# Design review: a nanobody against a bacterial YdhG-like domain-containing protein

Target sequence, possibly one domain of the full protein: MADSPSDKIDARIDELGDWRGDTLALIRTLIKKAVPDVTEEWKWRGVPTWYHDGMICTGETYKDKVKVTFAKGASLDDPAGLFNSSLGGNTRRAIDIADGDNLDQDAFMALIRAAVALNAQ

Starting nanobody sequence: QLQLQESGPGLVKPSETLSLTCTVSGGSVSNGNHYWGWIRQPPGKGLEWIGDIFGLDITKYNPSLENRVTISVDTSKNQFSLKLSSVTAADTAVYYCARMRYRSRGGLGFYVRGQGTLVTVSS

A model of the two together, with the target as the first chain:
């Protein structure tokens, strides 16, 4: 199997075949828009992960949600209040997205850019 | 249940703009994790993807049409629309609006499709 991490993310989106695949595709699009040279990885035998000067976030899918976990989320300002999960963690914060939720796309890209800036420090 | 209905003129003159509207009921166009899109079927041919819109302003268009296509959303009317400029007889087709399923590897996928509306381009 010579598939790249990006190929594996493609396959996961198609394999899901429902709104979670659509949501994961949106998340990926927004990350690439915010960070055009982002590196995609496939970690822990199945977790889409995005890197630029360190880990930015992961994109996990569950039965009833898509979870975007920011590796250093506790150290990011979140003025739009996107983080709604993992709020008690020392380092990580997450955005849980359910079917029908609207993601504030500009705020999400601002968080992604802030995570990249934090990584570069 | 989500239902989609196309509306617009059935006859368009060459060089003019084809304009269609899709009215959504039983759901909301402002749902940020759905793709709203347009497909068409020319007489005697297969389905052709035109484009879709996601997140209210993220559009993706068929490269063969992209210079002539605009897809937009009117959240106040729960509608999304298609404009295809500079039409020719080759644009004669049955046009469908749909809630699209994202396909990273090609091919058409949709969860729900309208009944379709024939648009004829004729002088």
């Amino acid at each position: 199997m010579a598939d790249s991490p990006s190929d594996k993310i493609d396959a996961r989106i198609d394999e899901l075949g429902d709104w979670r695949g659509d949501t994961l595709a949106l998340i990926r699009t927004l990350i690439k828009k915010a960070v055009p040279d982002v590196t995609e990885e496939w970690k822990w035998r199945g977790v889409p992960t995005w890197y630029h000067d360190g880990m930015i976030c992961t994109g996990e899918t569950y039965k009833d949600k898509v979870k975007v976990t920011f590796a250093k989320g506790a150290s990011l300002d979140d003025p739009a209040g996107l983080f709604n999960s993992s709020l008690g963690g020392n380092t990580r914060r997450a955005i849980d997205i359910a079917d029908g939720d609207n993601l504030d796309q500009d705020a999400f890209m601002a968080l992604i850019r802030a995570a990249v800036a934090l990584n570069a420090q | 249940q989500l239902q989609l209905q196309e509306s617009g003129p059935g006859l368009v003159k060459p060089s003019e703009t084809l304009s269609l509207t899709c009215t959504v009921s039983g759901g909301s166009v402002s749902n940020g994790n759905h793709y709203w899109g347009w497909i068409r079927q020319p007489p005697g041919k297969g389905l052709e993807w035109i484009g879709d819109i996601f997140g209210l302003d993220i559009t993706k268009y068929n490269p063969s049409l992209e210079n002539r296509v605009t897809i937009s959303v009117d959240t106040s009317k729960n509608q999304f629309s298609l404009k295809l400029s500079s039409v020719t007889a080759a644009d004669t087709a049955v046009y469908y609006c749909a809630r699209m399923r994202y396909r990273s590897r090609g091919g058409l996928g949709f969860y729900v499709r309208g009944q379709g509306t024939l648009v004829t381009v004729s002088s």

The site on this YdhG-like protein is mostly helical. Its helices supply the acidic Asp10, Asp14 and Asp22, the nonpolar Ile13, Trp19, Ala25, Leu26 and Leu30, the polar Thr23, Thr29 and Gln105, and the basic Lys33. Target loops add Gly17, Asp18 and Asn102.

All structures and binding outcomes here come from computation, and none has been measured. Residues are numbered sequentially along each chain, without an antibody numbering scheme. Each candidate is made from the best design so far, called the parent, and is compared with it.

## Asn33Val

Replacing Asn33 with valine in CDR1, the nanobody's first binding loop, is expected to help. The starting design has no reliable placement on the target, whereas this candidate docks with Val33 against target Leu26. Trading a polar amide for a small hydrophobic group plausibly suits a leucine neighbour, though there are no earlier contacts to compare. The candidate becomes the parent.

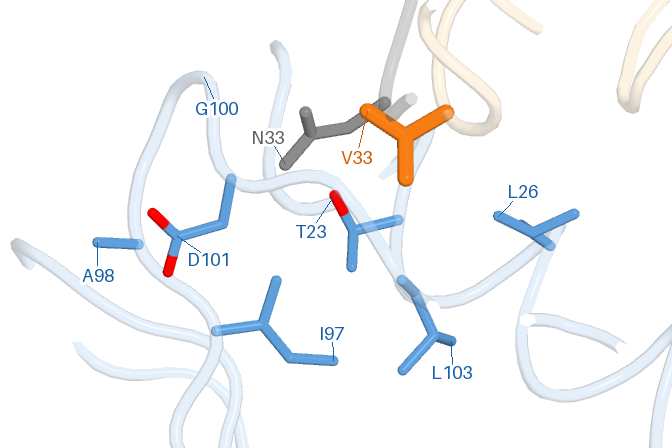
Asn33Val, with the old side chain in gray, the new one in orange and target residues, including Thr23, Leu26 and Leu103, in blue. Here and below, any dashes link polar atoms that lie close in one sampled model; some don't hold up in repeat predictions, and the text doesn't count them.

## Ser30Asn

The CDR1 swap Ser30Asn leaves predicted affinity about the same. Serine only grazes target Asn102, and asparagine does no more. The position seems to lie at the rim of the interface, where either small polar residue serves. The parent keeps Ser30.

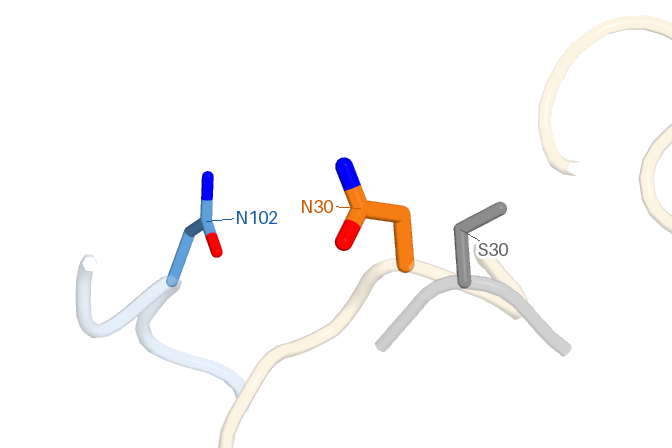
Ser30Asn, shown with target Asn102.

## Ser104Arg

In CDR3, Ser104Arg is predicted to be harmful. The parent's serine rests against target Asp10 and hydrogen-bonds to its backbone, while bonding to target Asp14 through both its side chain and its own backbone. With arginine, the nanobody can no longer be placed with confidence.

A positive charge looks attractive beside two aspartates, but the long side chain probably cannot reproduce serine's short-range geometry. Ser104 stays.

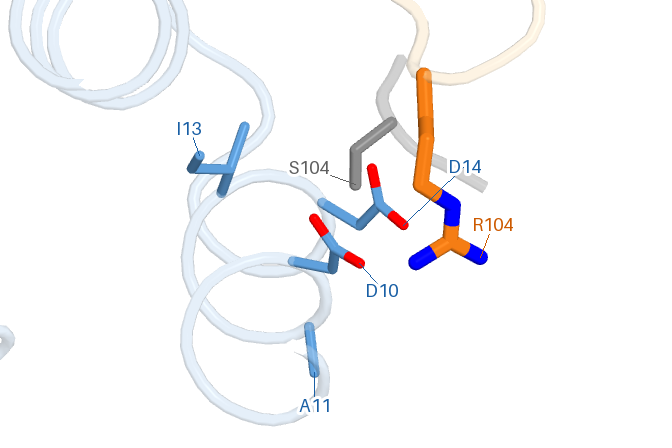
Ser104Arg, with target Asp10, Ala11, Ile13 and Asp14.

## Gly55Val

The modelled interface improves when CDR2's Gly55 becomes valine. Glycine has only a faint contact with target Gln105. Valine keeps that and also brushes target Leu26, Thr29, Leu30 and Lys33. None of these contacts is close, but together they suggest that a compact nonpolar side chain covers a shallow, partly hydrophobic patch. Valine may also stiffen the loop. The swap is carried forward.

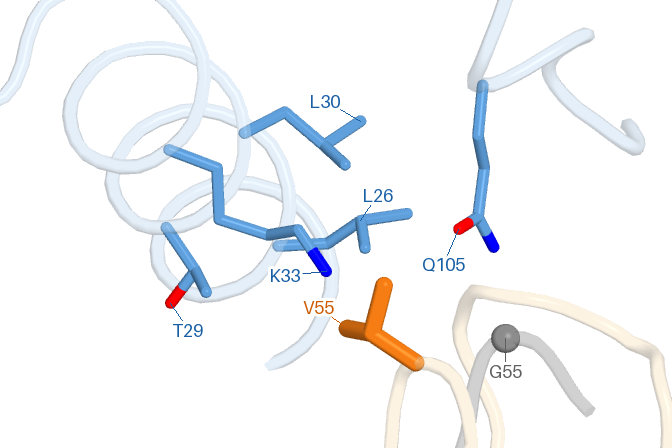
Gly55Val, with target Leu26, Thr29, Leu30, Lys33 and Gln105.

## Val55Trp

With tryptophan in place of Val55, predicted affinity decreases sharply. Valine sits lightly against the target surface around Leu26, Thr29 and Gln105, while the tryptophan candidate has no dependable binding pose. The likely reason is that a rigid indole ring needs much more room than the patch offers. The parent retains valine.

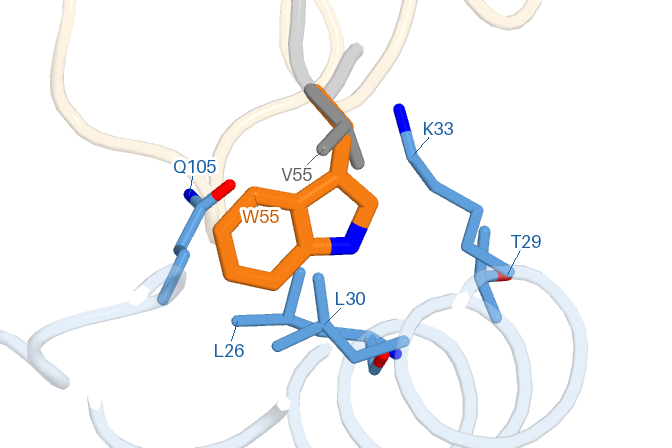
Val55Trp laid onto the parent's pose, with target Leu26, Thr29, Leu30, Lys33 and Gln105.

## Tyr111Met

Swapping CDR3's Tyr111 for methionine is expected to hurt badly. Tyrosine hydrogen-bonds to the backbone of target Trp19 and to target Asp22, and also lies against that aspartate. The methionine candidate yields no convincing complex. Methionine has neither a hydroxyl nor a ring to hold one in position, so the swap probably removes a polar anchor. Tyr111 is kept.

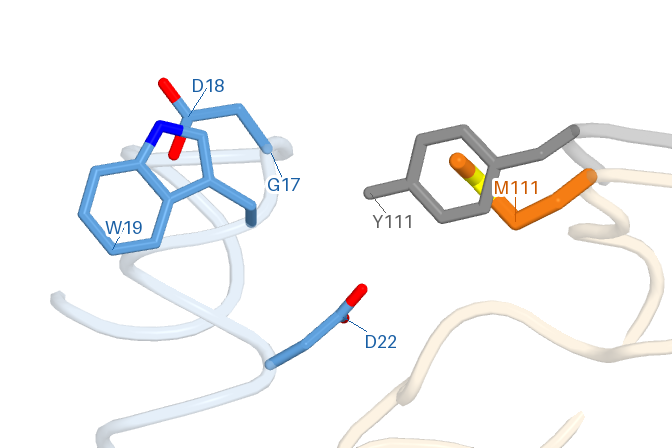
Tyr111Met, with target Gly17, Asp18, Trp19 and Asp22.

## Val55Ser

The modelled interface deteriorates with Val55Ser in CDR2. Serine forms a hydrogen bond to target Gln105 but gives up valine's light contacts with Leu26, Thr29, Leu30 and Lys33. Elsewhere, binder Tyr111 loses its packing against target Asp22. A hydrogen bond that competes with water may be worth less here than nonpolar coverage. Val55 remains.

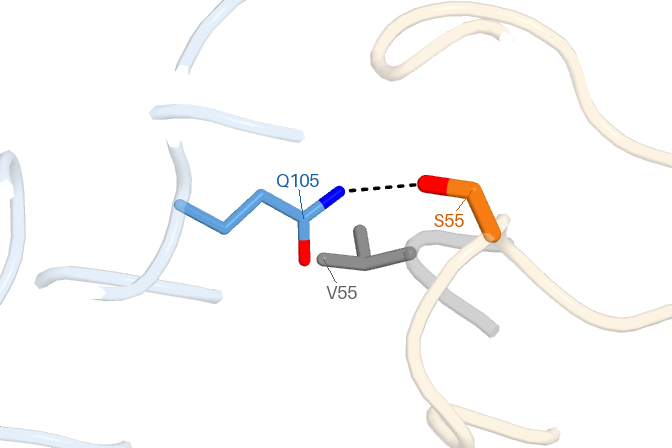
Val55Ser, with the parent laid onto the new pose and target Gln105 drawn.

## Tyr35Phe

Predicted affinity increases when Tyr35 in CDR1 becomes phenylalanine. Both rings press against target Asp22, so the contacts do not explain the gain. The swap removes only the hydroxyl, and one possibility is that this group is costly to bury without a good partner. Phe35 joins the parent, alongside Val33 and Val55.

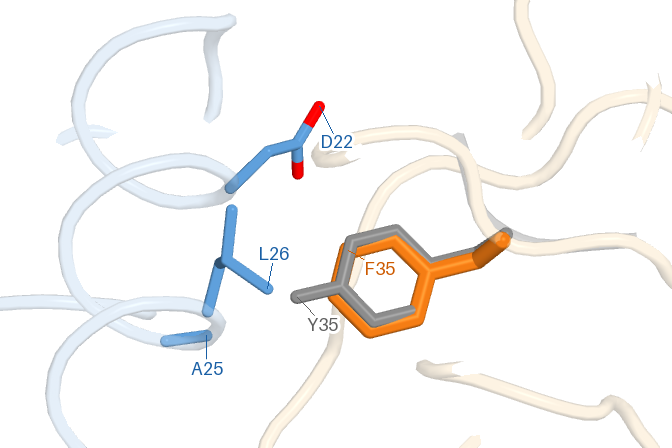
Tyr35Phe, with target Asp22, Ala25 and Leu26.

## Tyr102Leu

The CDR3 swap Tyr102Leu is predicted to be very harmful. Tyrosine lies across target Ile13, Asp22 and Ala25, and its backbone hydrogen-bonds to Asp22. With leucine, no trustworthy pose emerges. Leucine is hydrophobic and has the same backbone groups, so the loss probably reflects the reach and flat shape of the tyrosine side chain. The parent is unchanged.

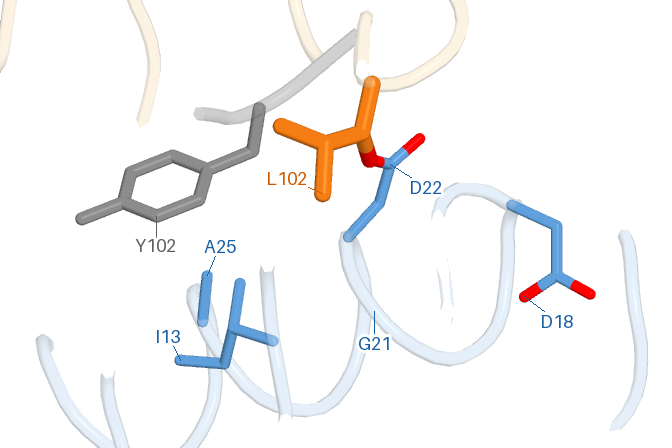
Tyr102Leu, with target Ile13, Asp18, Gly21, Asp22 and Ala25.

## Ser104Asp

Putting aspartate in place of CDR3's Ser104 brings a large decrease in predicted affinity. In this parent, serine sits against target Asp10 and hydrogen-bonds to target Asp14 through side chain and backbone. The candidate has no well-defined position on the target. Aspartate replaces a hydrogen-bond donor with a negative charge beside two others, making repulsion a likely cause. Serine is retained.

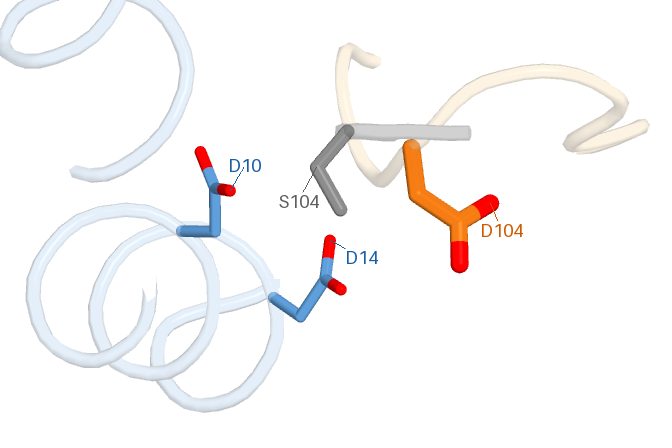
Ser104Asp, with target Asp10 and Asp14.

## Gly32Pro

In CDR1, Gly32Pro is expected to hurt. Glycine skims target Leu26, Asn102 and Gln105, whereas proline makes firmer contact with Leu26 and Gln105. Closer packing does not account for a poorer result. Proline restricts the backbone and removes its amide hydrogen, which may disfavour the loop shape that glycine allows. The swap is dropped.

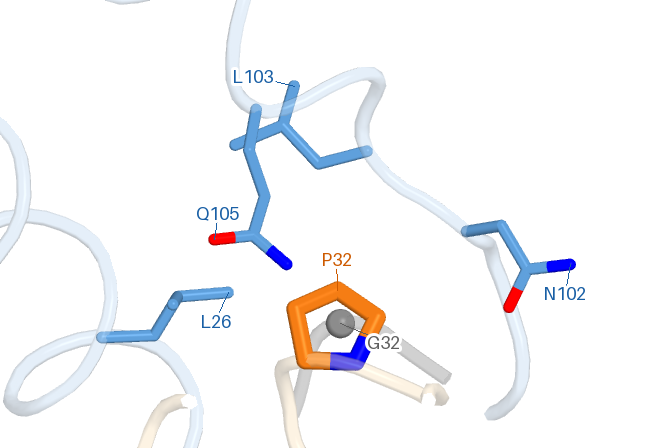
Gly32Pro, with target Leu26, Asn102, Leu103 and Gln105.

## Tyr102Gly

The modelled interface deteriorates severely when CDR3's Tyr102 is cut back to glycine. The side chain that covers target Ile13, Asp22 and Ala25 is gone, and the nanobody's placement becomes uncertain. Glycine may also loosen the loop, but since leucine fares similarly, the missing tyrosine side chain is the simpler explanation. Tyr102 stays.

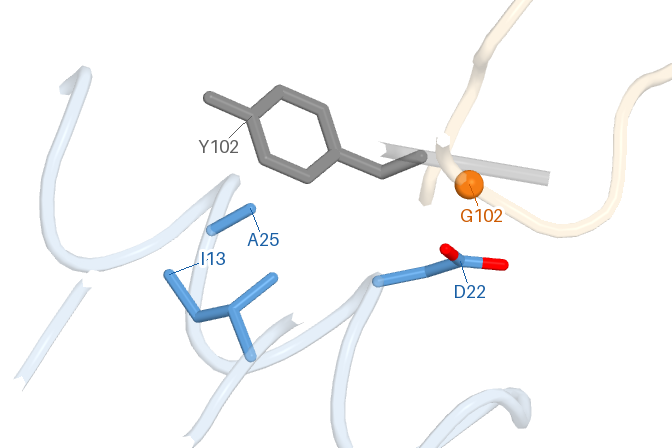
Tyr102Gly, with target Ile13, Asp22 and Ala25.

## Ser104His

Histidine in place of Ser104 is predicted to be harmful. It preserves the packing against target Asp10 and the backbone hydrogen bond to target Asp14, and adds a hydrogen bond to Asp10, but loses serine's side-chain bond to Asp14. Elsewhere, binder Val55 settles against target Thr29, and binder Arg103 gains a salt bridge with Asp14.

These additions evidently do not compensate. Taken with arginine and aspartate, histidine suggests that this CDR3 position suits a small hydroxyl group able to bond to Asp14. The parent keeps serine.

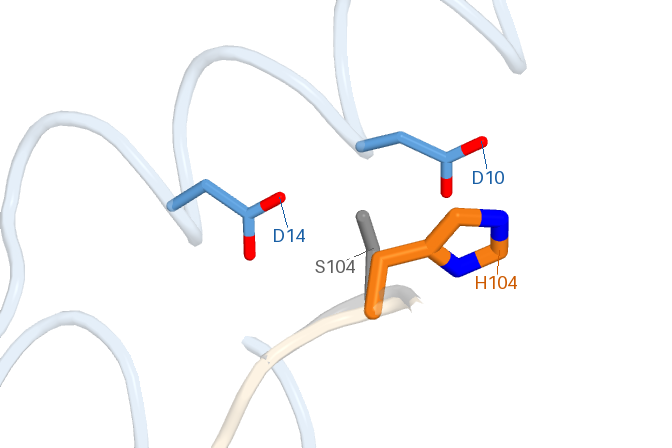
Ser104His, with target Asp10 and Asp14.

## Val55Leu

Predicted affinity decreases with Val55Leu in CDR2. Leucine packs against target Leu26 and Thr29, which valine only brushes. However, binder Phe54 loses its packing with target Ala25, and binder Asp57 loses its salt bridge to target Lys33. The longer side chain appears to gain its own contacts by displacing its neighbours, in keeping with the size limit suggested by tryptophan. Val55 is kept.

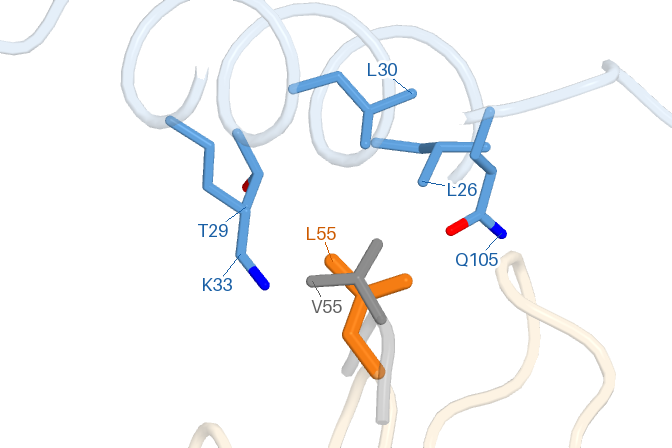
Val55Leu, with target Leu26, Thr29, Leu30, Lys33 and Gln105.

## Asn31Ile and Val33Asn

Made together in CDR1, Asn31Ile and Val33Asn are predicted to be helpful. Binder position 31 has only a glancing contact with target Asn102, before and after. At position 33, valine is by now only loosely in touch with target Asp22, Thr23 and Leu26. Asparagine packs against Asp22 and Leu26 and hydrogen-bonds to Thr23.

The visible changes are at position 33, but neither swap is tested alone in this parent, so neither can take the credit. Asn33 is also the starting residue, whose earlier replacement is favoured, which suggests that the best choice here depends on the surrounding residues. Both swaps are carried forward.

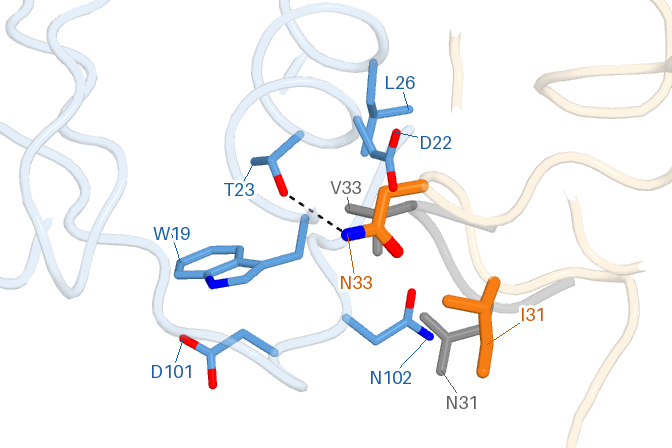
Asn31Ile and Val33Asn, with target Trp19, Asp22, Thr23, Leu26, Asp101 and Asn102.

## The resulting design

The best design overall is the candidate made by that double swap: QLQLQESGPGLVKPSETLSLTCTVSGGSVSIGNHFWGWIRQPPGKGLEWIGDIFVLDITKYNPSLENRVTISVDTSKNQFSLKLSSVTAADTAVYYCARMRYRSRGGLGFYVRGQGTLVTVSS

It differs from the start by Asn31Ile, Tyr35Phe and Gly55Val. Its predicted binding is far better, and its interface is modelled with confidence.

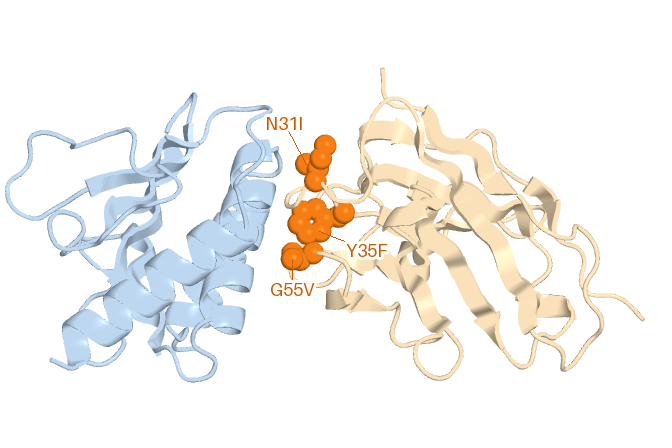
The whole final complex, with the target in pale blue, the nanobody in pale orange and side chains that differ from the start as orange spheres.

## What this target wants from a binder

The predictions favour a binder organised around target Asp22, which binder Asn33, Phe35, Tyr102 and Tyr111 all contact. In CDR3, they favour a tyrosine ring at 102 over target Ile13 and Ala25, a tyrosine at 111 bonding to Asp22 and the Trp19 backbone, and a small serine at 104 beside Asp10 and Asp14. Binder Arg101 also bonds to the backbone of target Gly17, though no swap tests it.

In CDR1, the models prefer phenylalanine to tyrosine at 35 and glycine to proline at 32. They also favour Ile31 paired with Asn33, which reaches target Thr23. In CDR2, they prefer a compact nonpolar valine at 55, which leaves binder Phe54 against target Ala25, Leu26 and Thr29, and binder Asp57 paired with target Lys33.

The changes to avoid, on these predictions, are removing either CDR3 tyrosine, placing a large or charged residue at 104, and making position 55 bulkier, smaller or polar. A new contact is not enough reason to keep a swap: several candidates gain a hydrogen bond or closer packing and are still expected to bind less well.